What a binder needs on the T34–E73 face of a bacterial rRNA methyltransferase

The surface this minibinder covers belongs to ribosomal RNA small subunit methyltransferase I, a bacterial enzyme that methylates ribosomal RNA. It is a mixed patch of helices, strands and loops, with several positively charged side chains, a few acids and some greasy spots. The structures and the outcomes here are all computed: each effect rests on how a structure prediction model rates the interface, and nothing was measured.

Target: MLYIVATPIGNLGEITYRAVETLKSADAILCEDTRRTAVLLERYGIKKPLVSYQKFSEKEKSGYIADRLESGENLALVSDAGMPMVSDPGKILVDELIKRGLEYTVVSGPCAAINALVLSGQDTSAFCMCGFLPEKKSDRKRFMDRFRELTATLIFYSPPHNVRGDLEFLKAELGDRNASVVREISKLHEEVVRGNLADFPEFTVKGEFVIVVEGAKEKENALNALDVAEHVEKYIADGLGKMDAVKRVAADRSRPKSEIYAEYEKSIKKK

Starting binder: MKYTRKELDLEEFKELMERLKDKPQPYIKYSPEELVDQALKHKDVVGVSVLLDDDGNLVDVTYFNKDGFPIANGNDEEFFR

Co-folded model of the target and the binder:
């Protein structure tokens, strides 16, 4: 079985008991950076073989892991920090495991994107993890096409040397939206700065950053330009029952259902 | 297919690598000679854990210090510099 194991993002005390037990019981631990992971394993007293997948192509990594799992090994997969596969490509690996009928599970733990979302004060009911902005300017606009019109909250990772440039780019692409910059998550100097992209406050440029941006506003429904009765009749013509059509018009216009119903009934009675 | 793990001291590792010197390496990018050279070059390395497939090919190599903690692996380019 493959265990996908979350590791700390800034505070070593945030590792879970299950993460430590899983790492201690695995036949081998697969990691990105051997040196970073070796330090972590020593801190937690874990004496297990360590294999870096950093130099593998995605296909080579997936085949290697799947072959070892088929041999009967239990393997733990970690990234350099946090939950593996949130901003990392892991789709090829998971597809291979499913194709071969191999089991995997996730061991719960720290995820910087989720911490930042909650700290941001932005809407948490729907969100999109967008990852890092591309380094090439020519790739950035195309990258943003996927997200610009989403009404969900947007989450970006940003390194300290890029964070000001990333904010300027997001300002240009997204405009007047509330945003938060969260740095040093789970560390002593954890800081949240909230503002608007159009005129974002000054902040300390040190450490790793997560940028959280308000989603796009919902597009107004063009049907709102009709009379209430015509709007209701439009939905009835589309197959809705009378009361369902009234309810839908109320939602479209952000008005009470009772007001829409009364206005509709008044209009049809004059005939 | 059943893989076999062996925990080796440096002399045992050297002997195993000599037996594998002409064998293809489908999983490890460095030659058996290079793997030995790096183990001997780094003073902190006192043991090596190897995983072998049922054809005898090296599947992984992990270098360990005197306290039993892993410090590098057989595909770690930084370790081989």
């Amino acid at each position: 079985m493959l265990y996908i194991v979350a590791t700390p993002i800034g505070n070593l005390g945030e590792i879970t008991y299950r993460a430590v037990e899983t790492l201690k019981s695995a036949d081998a631990i697969l990691c990105e950076d051997t040196r970073r992971t070796a330090v972590l394993l020593e801190r937690y007293g874990i004496k297990k073989p360590l294999v870096s997948y950093q130099k593998f192509s995605e296909k080579e990594k997936s085949g290697y892991i799947a072959d070892r799992l088929e041999s009967g090994e239990n393997l733990a997969l970690v990234s350099d920090a946090g939950m593996p596969m949130v901003s990392d490509p892991g789709k090829i690996l998971v597809d291979e495991l499913i194709k071969r009928g191999l089991e995997y599970t996730v061991v719960s733990g720290p995820c910087a994107a989720i911490n930042a979302l909650v700290l941001s004060g932005q809407d948490t009911s729907a969100f999109c993890m967008c990852g890092f902005l591309p380094e090439k300017k020519s790739d950035r606009k195309r990258f943003m096409d996927r997200f610009r019109e989403l009404t969900a909250t947007l989450i970006f990772y940003s390194p300290p040397h890029n964070v000001r440039g990333d904010l300027e780019f997001l300002k240009a692409e997204l405009g007047d939206r509330n945003a938060s910059v969260v740095r040093e998550i789970s560390k002593l100097h954890e800081e949240v700065v909230r503002g608007n992209l159009a005129d974002f406050p000054e902040f300390t440029v040190k450490g790793e950053f997560v940028i959280v941006v308000e989603g796009a506003k919902e597009k107004e429904n063009a049907l709102n330009a009709l009379d209430v009765a015509e709007h209701v009749e439009k939905y009835i013509a589309d197959g809705l029952g009378k009361m369902d059509a009234v309810k839908r018009v109320a939602a479209d216009r952000s008005r009470p259902k009772s007001e829409i119903y009364a206005e509709y009934e008044k209009s049809i009675k004059k005939k | 297919m059943k893989y076999t793990r062996k925990e080796l001291d440096l002399e045992e590792f050297k002997e195993l690598m000599e037996r594998l010197k002409d064998k293809p390496q489908p999983y490890i990018k460095y030659s058996p000679e290079e793997l030995v050279d790096q183990a001997l070059k780094h003073k902190d390395v006192v043991g090596v854990s190897v995983l072998l497939d049922d054809d005898g090919n090296l599947v992984d190599v992990t270098y360990f210090n005197k306290d039993g903690f892993p410090i590098a692996n057989g595909n770690d380019e930084e370790f081989f510099r």

In the starting model, the binder's F69 sits against the target's E42, G45, I46 and K47, while its F64 and P70 cover K48, P49 and L50. Further along, the binder's Y3, L51 and D60 meet the target's R68, with D60 forming a salt bridge, and Y27 lies against the target's Y64. The binder's E78 pairs with the target's R35. Each mutant below is compared with the parent, meaning the best design so far.

1. V59M. The modeled complex suggests that V59M, versus the parent, tightens binding to the target, so it becomes the new parent. V59 is on a binder strand, touching the target's Y64 and R68 and making a backbone H-bond to Y64. M59 keeps that H-bond, but the side-chain contacts are no longer listed. The gains are elsewhere: the binder's Y27 now H-bonds to the target's D67, and its D76 reaches T34. Those additions may account for the benefit, since the contacts at position 59 itself don't.

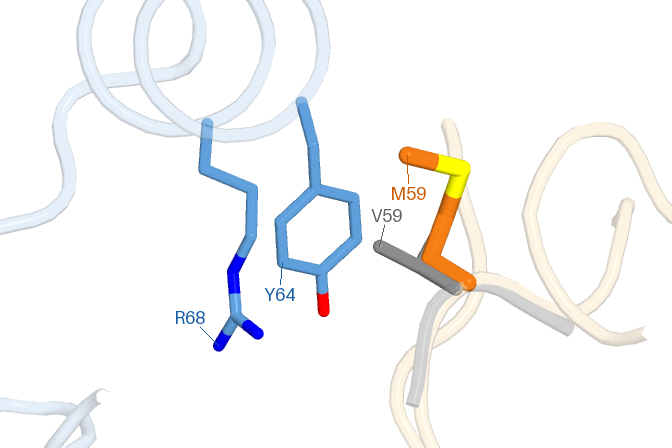
Close-up of V59M, with the old side chain in gray, the new one in orange and the target's Y64 and R68 in blue. Dashes in these pictures mark polar contacts in a single prediction; the text follows the consensus of the predictions, so the two can differ.

2. Y3E and G68N. Binding of the target by this binder after Y3E and G68N is predicted to deteriorate badly, and the parent stays. Y3 is a loop residue resting on the target's R68 and S71, while the binder's G68 only grazes K47. The model can't place the double mutant reliably, so there are no new contacts to read. Glutamate has the right charge for R68 but no aromatic ring, and losing the ring may be what hurts. The two mutations weren't separated, though.

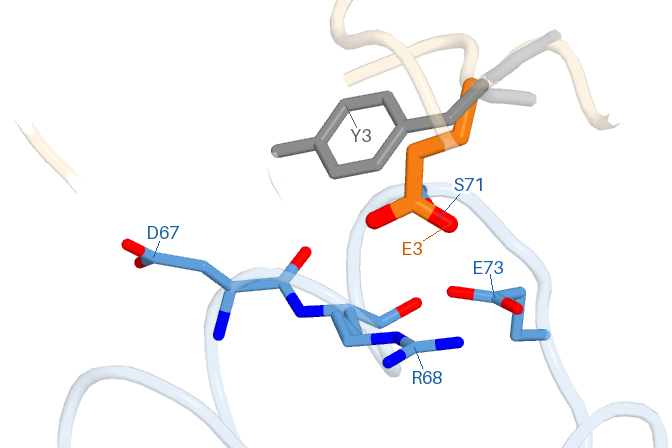
Close-up of Y3E, laid onto the earlier design's pose, with the target's D67, R68, S71 and E73.

3. K2D, R5Q, Y27W and F69Q. Against the target, the form with all four mutations is predicted to perform far worse than the parent, which is kept. In the parent, K2 makes a backbone-to-backbone H-bond with the target's S71, R5 lies on P49, Y27 contacts Y64 and D67, and F69 covers the E42–K47 stretch. The mutant has no dependable placement. Putting polar glutamine where F69 meets I46 is a plausible problem, but four simultaneous changes leave the blame open.

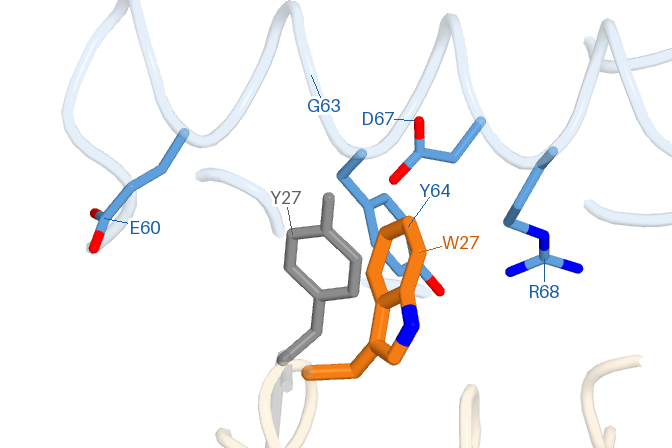
Close-up of Y27W, laid onto the earlier design's pose, with the target's E60, G63, Y64, D67 and R68.

4. Y27A and D67S. Swapping in Y27A and D67S is expected to leave the binder a much weaker binder of the target, so the parent doesn't change. Y27 gives the parent a ring against the target's Y64 and an H-bond to the target's D67. The binder's own D67 contributes a backbone H-bond to K47, which doesn't depend directly on its side chain. Alanine is too small to replace the tyrosine's contacts, which is a likely part of the loss, but the pair was only tried together and its pose is uncertain.

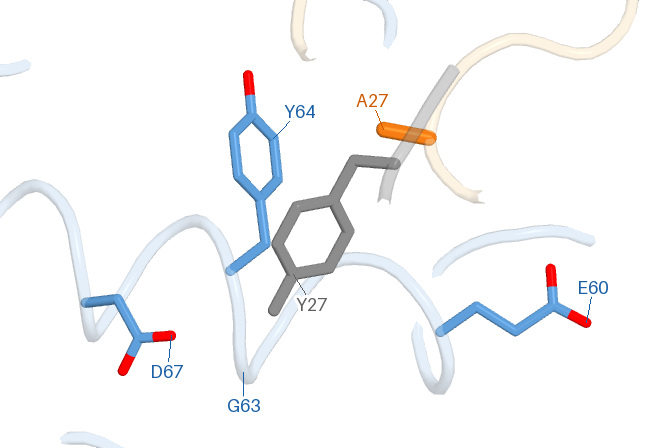
Close-up of Y27A, with the target's E60, G63, Y64 and D67.

5. D60I, G68K, P70M and N73Q. The modeled complex suggests that this set, versus the parent, greatly loosens binding to the target, and it is dropped. D60 holds the salt bridge to the target's R68, P70 covers L50, and N73 H-bonds to the backbone of L50 while touching V51. G68 hardly makes contact. The mutant's pose can't be trusted. Isoleucine has no charge to offer R68, which probably matters, although any of the other three could share the cost.

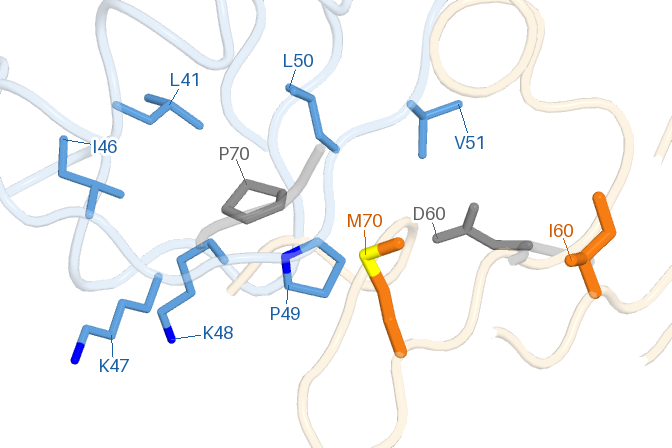
Close-up of P70M and D60I, laid onto the earlier design's pose, with the target's L41, I46, K47, K48, P49, L50 and V51.

6. K2E. Binding of the target by this binder after K2E is predicted to deteriorate, and the parent stays. K2 is near the start of the chain, and its backbone H-bonds with the backbone of the target's S71. With E2, no lasting contact remains there. The mutation reverses the side chain's charge, which may disfavor the old arrangement, but the contacts don't show why a backbone bond should be lost.

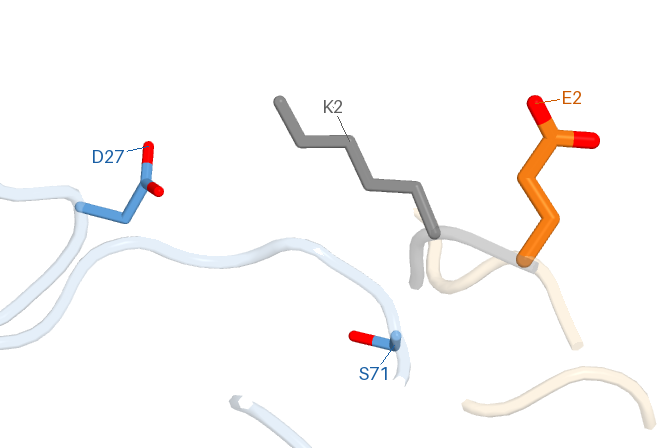
Close-up of K2E, with the target's D27 and S71.

7. L51F and F69N. Against the target, the double mutant is predicted to perform far worse than the parent, which is retained. L51 sits on a binder strand against the target's R68, and F69 spans E42, G45, I46 and K47. The model gives no trustworthy pose for the pair. Asparagine is smaller and more polar than phenylalanine, so it probably covers that stretch poorly. L51F may also contribute.

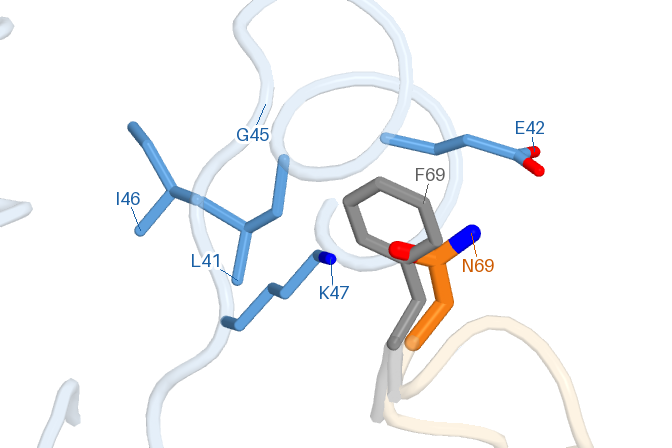
Close-up of F69N, laid onto the earlier design's pose, with the target's L41, E42, G45, I46 and K47.

8. D76Q. Swapping in D76Q is expected to leave the binder a much weaker binder of the target, so D76 stays. This loop aspartate both H-bonds to and rests against the target's T34, and Q76 keeps only the H-bond. Around it, the binder's R5 trades P49 for a salt bridge with E73, Y27 loses its H-bond to D67, and T62 loses its H-bond to the backbone of L50. F79 and F80 pick up contacts with R35 and T34. Glutamine is longer and uncharged, and the interface seems to shift to fit it at a net cost.

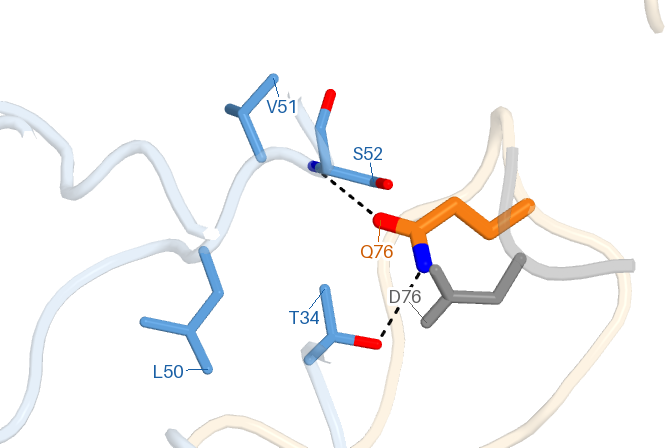
Close-up of D76Q, with the target's T34, L50, V51 and S52.

9. M1F, Y27E, D67E and F69L. The modeled complex suggests that these four mutations, versus the parent, greatly loosen binding to the target, and the parent is kept. M1 is marginal, at the edge of S71, while the other three positions carry the contacts with Y64, K47 and the E42–K47 stretch. No reliable pose emerges. E27 would put a negative charge where Y27 had met the target's D67, also an acid, so repulsion is a reasonable suspect. The set doesn't isolate it, or show how F69L would do alone.

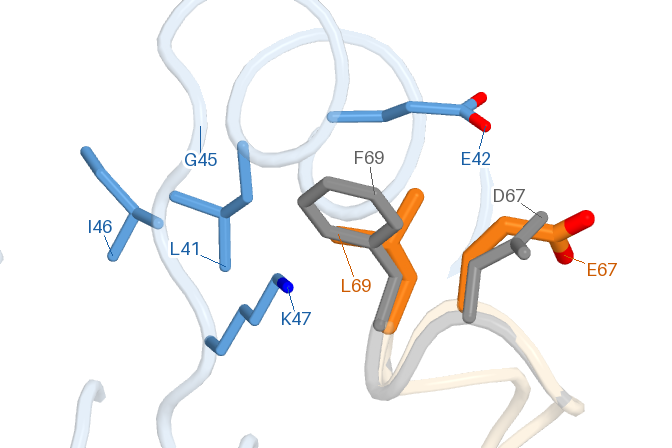
Close-up of F69L and D67E, laid onto the earlier design's pose, with the target's L41, E42, G45, I46 and K47.

10. P70W. Binding of the target by this binder after P70W is predicted to deteriorate badly, and P70 remains. The proline is a loop residue covering the target's L50. Tryptophan is also greasy, but it is far larger, and the model finds no dependable pose for it. As this is a single mutation, the loss belongs to it, and excess size is the likeliest reason.

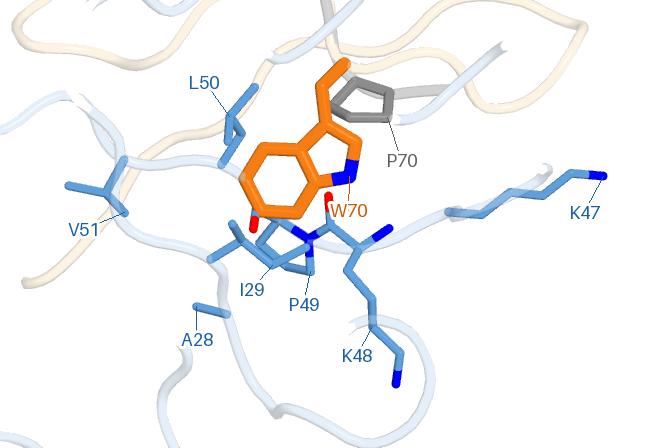
Close-up of P70W, laid onto the earlier design's pose, with the target's A28, I29, K47, K48, P49, L50 and V51.

11. Y27F and F69M. Against the target, this double mutant is predicted to perform on a par with the parent, so it isn't carried forward. F27 gives up the H-bond to D67 but still contacts Y64 and adds K61. M69 still covers E42, G45 and K47, losing only I46. The binder's Y3 gains Y64 and D67, and its N73 gains T34, while D76 no longer rests on T34 and E77 loses a salt bridge with K55. Both replacements are large and mostly greasy, which probably explains why little changes.

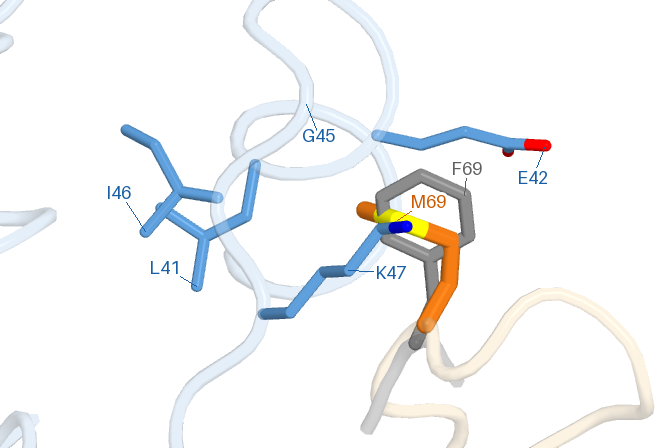
Close-up of F69M, with the target's L41, E42, G45, I46 and K47.

12. D60E and N73T. Swapping in D60E and N73T is expected to leave the binder a stronger binder of the target, and the pair becomes the new parent. E60 keeps the salt bridge with R68 and also touches V51. T73 loses the H-bond to the L50 backbone and moves its contact from V51 to L50. The binder's Y3 gains Y64, while Y27 loses its H-bond to D67 and E77 its salt bridge with K55. Glutamate's extra length, with its charge unchanged, may help, but the pair doesn't show which mutation matters more.

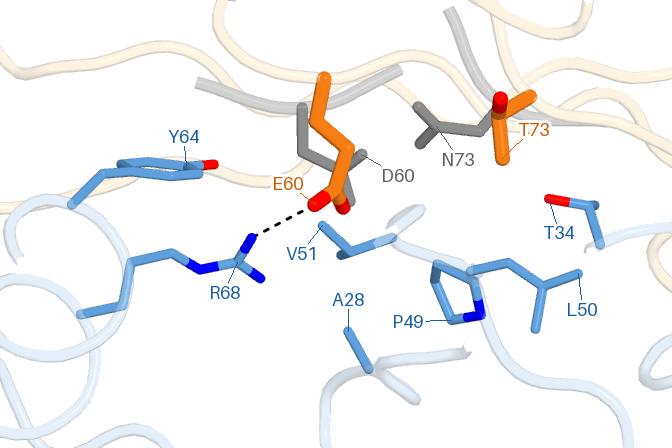
Close-up of D60E and N73T, with the target's A28, T34, P49, L50, V51, Y64 and R68.

13. K23R, Q25H, D37E and Q38K. The modeled complex suggests that this set, versus the parent, tightens binding to the target, and it is carried forward. None of the four positions, two in a loop and two on a helix, has a lasting contact with the target before or after. The recorded gains are at the binder's T73 and D76, which both now H-bond to S52. How the distant mutations would lead to that is not explained by the contacts.

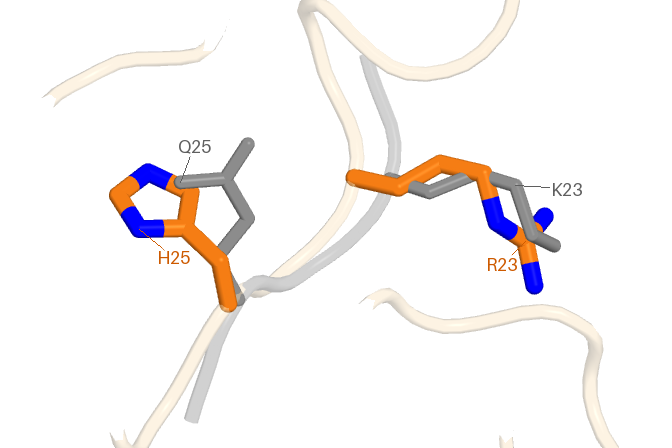
Close-up of K23R and Q25H, where no target residue is near enough to be drawn.

14. L51Y. Binding of the target by this binder after L51Y is predicted to deteriorate, and L51 stays. The leucine rests on the target's R68. Y51 touches both R68 and E73 and H-bonds to each, and the neighboring E60 gains contact with Y64. Against that, Y3 loses S71 and D76 loses its H-bond to S52. The bulkier tyrosine may disturb its surroundings, so extra contacts at one position don't guarantee a better interface.

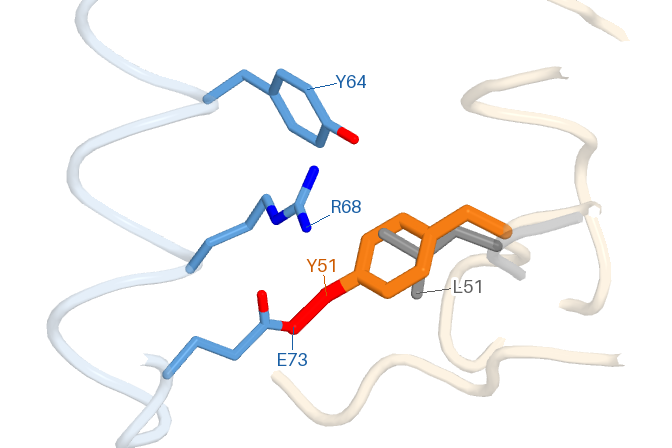
Close-up of L51Y, with the target's Y64, R68 and E73.

The best design overall is the mutant from paragraph 13, which also carries V59M, D60E and N73T. It is predicted to be far better than the starting binder.

Final binder: MKYTRKELDLEEFKELMERLKDRPHPYIKYSPEELVEKALKHKDVVGVSVLLDDDGNLMEVTYFNKDGFPIATGNDEEFFR

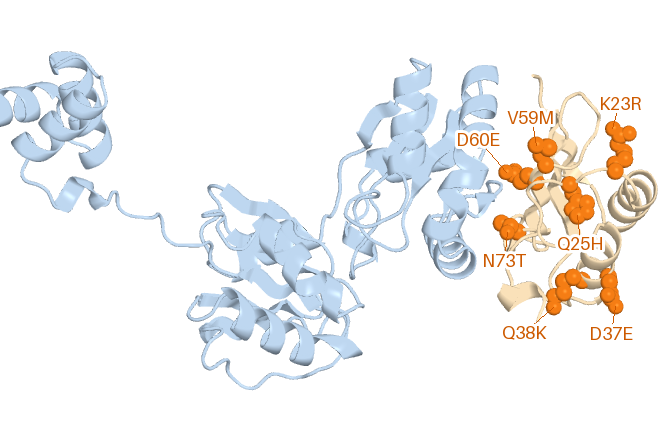
The whole final complex, with the target in pale blue, the binder in pale orange and the side chains that differ from the start as orange spheres.

So what does this target want? For the E42–K47 stretch, the predictions favor a large greasy side chain at binder position 69: phenylalanine works and methionine seems tolerated, while the polar replacements appeared only in failing groups. Against Y64, they favor tyrosine or phenylalanine at 27, and the H-bond to D67 looks dispensable. R68 is best met by an acid at 60, with leucine at 51 rather than tyrosine. Near L50, keep the compact proline at 70 and avoid tryptophan. Threonine at 73 fits well alongside E60, and T34 favors aspartate at 76 over glutamine. Methionine beats valine at 59, and K2 should not become glutamate. Y3 probably needs its ring, though that was tested only alongside another change. F64, T62 and E78 also hold contacts in the final model, but no mutation tested them.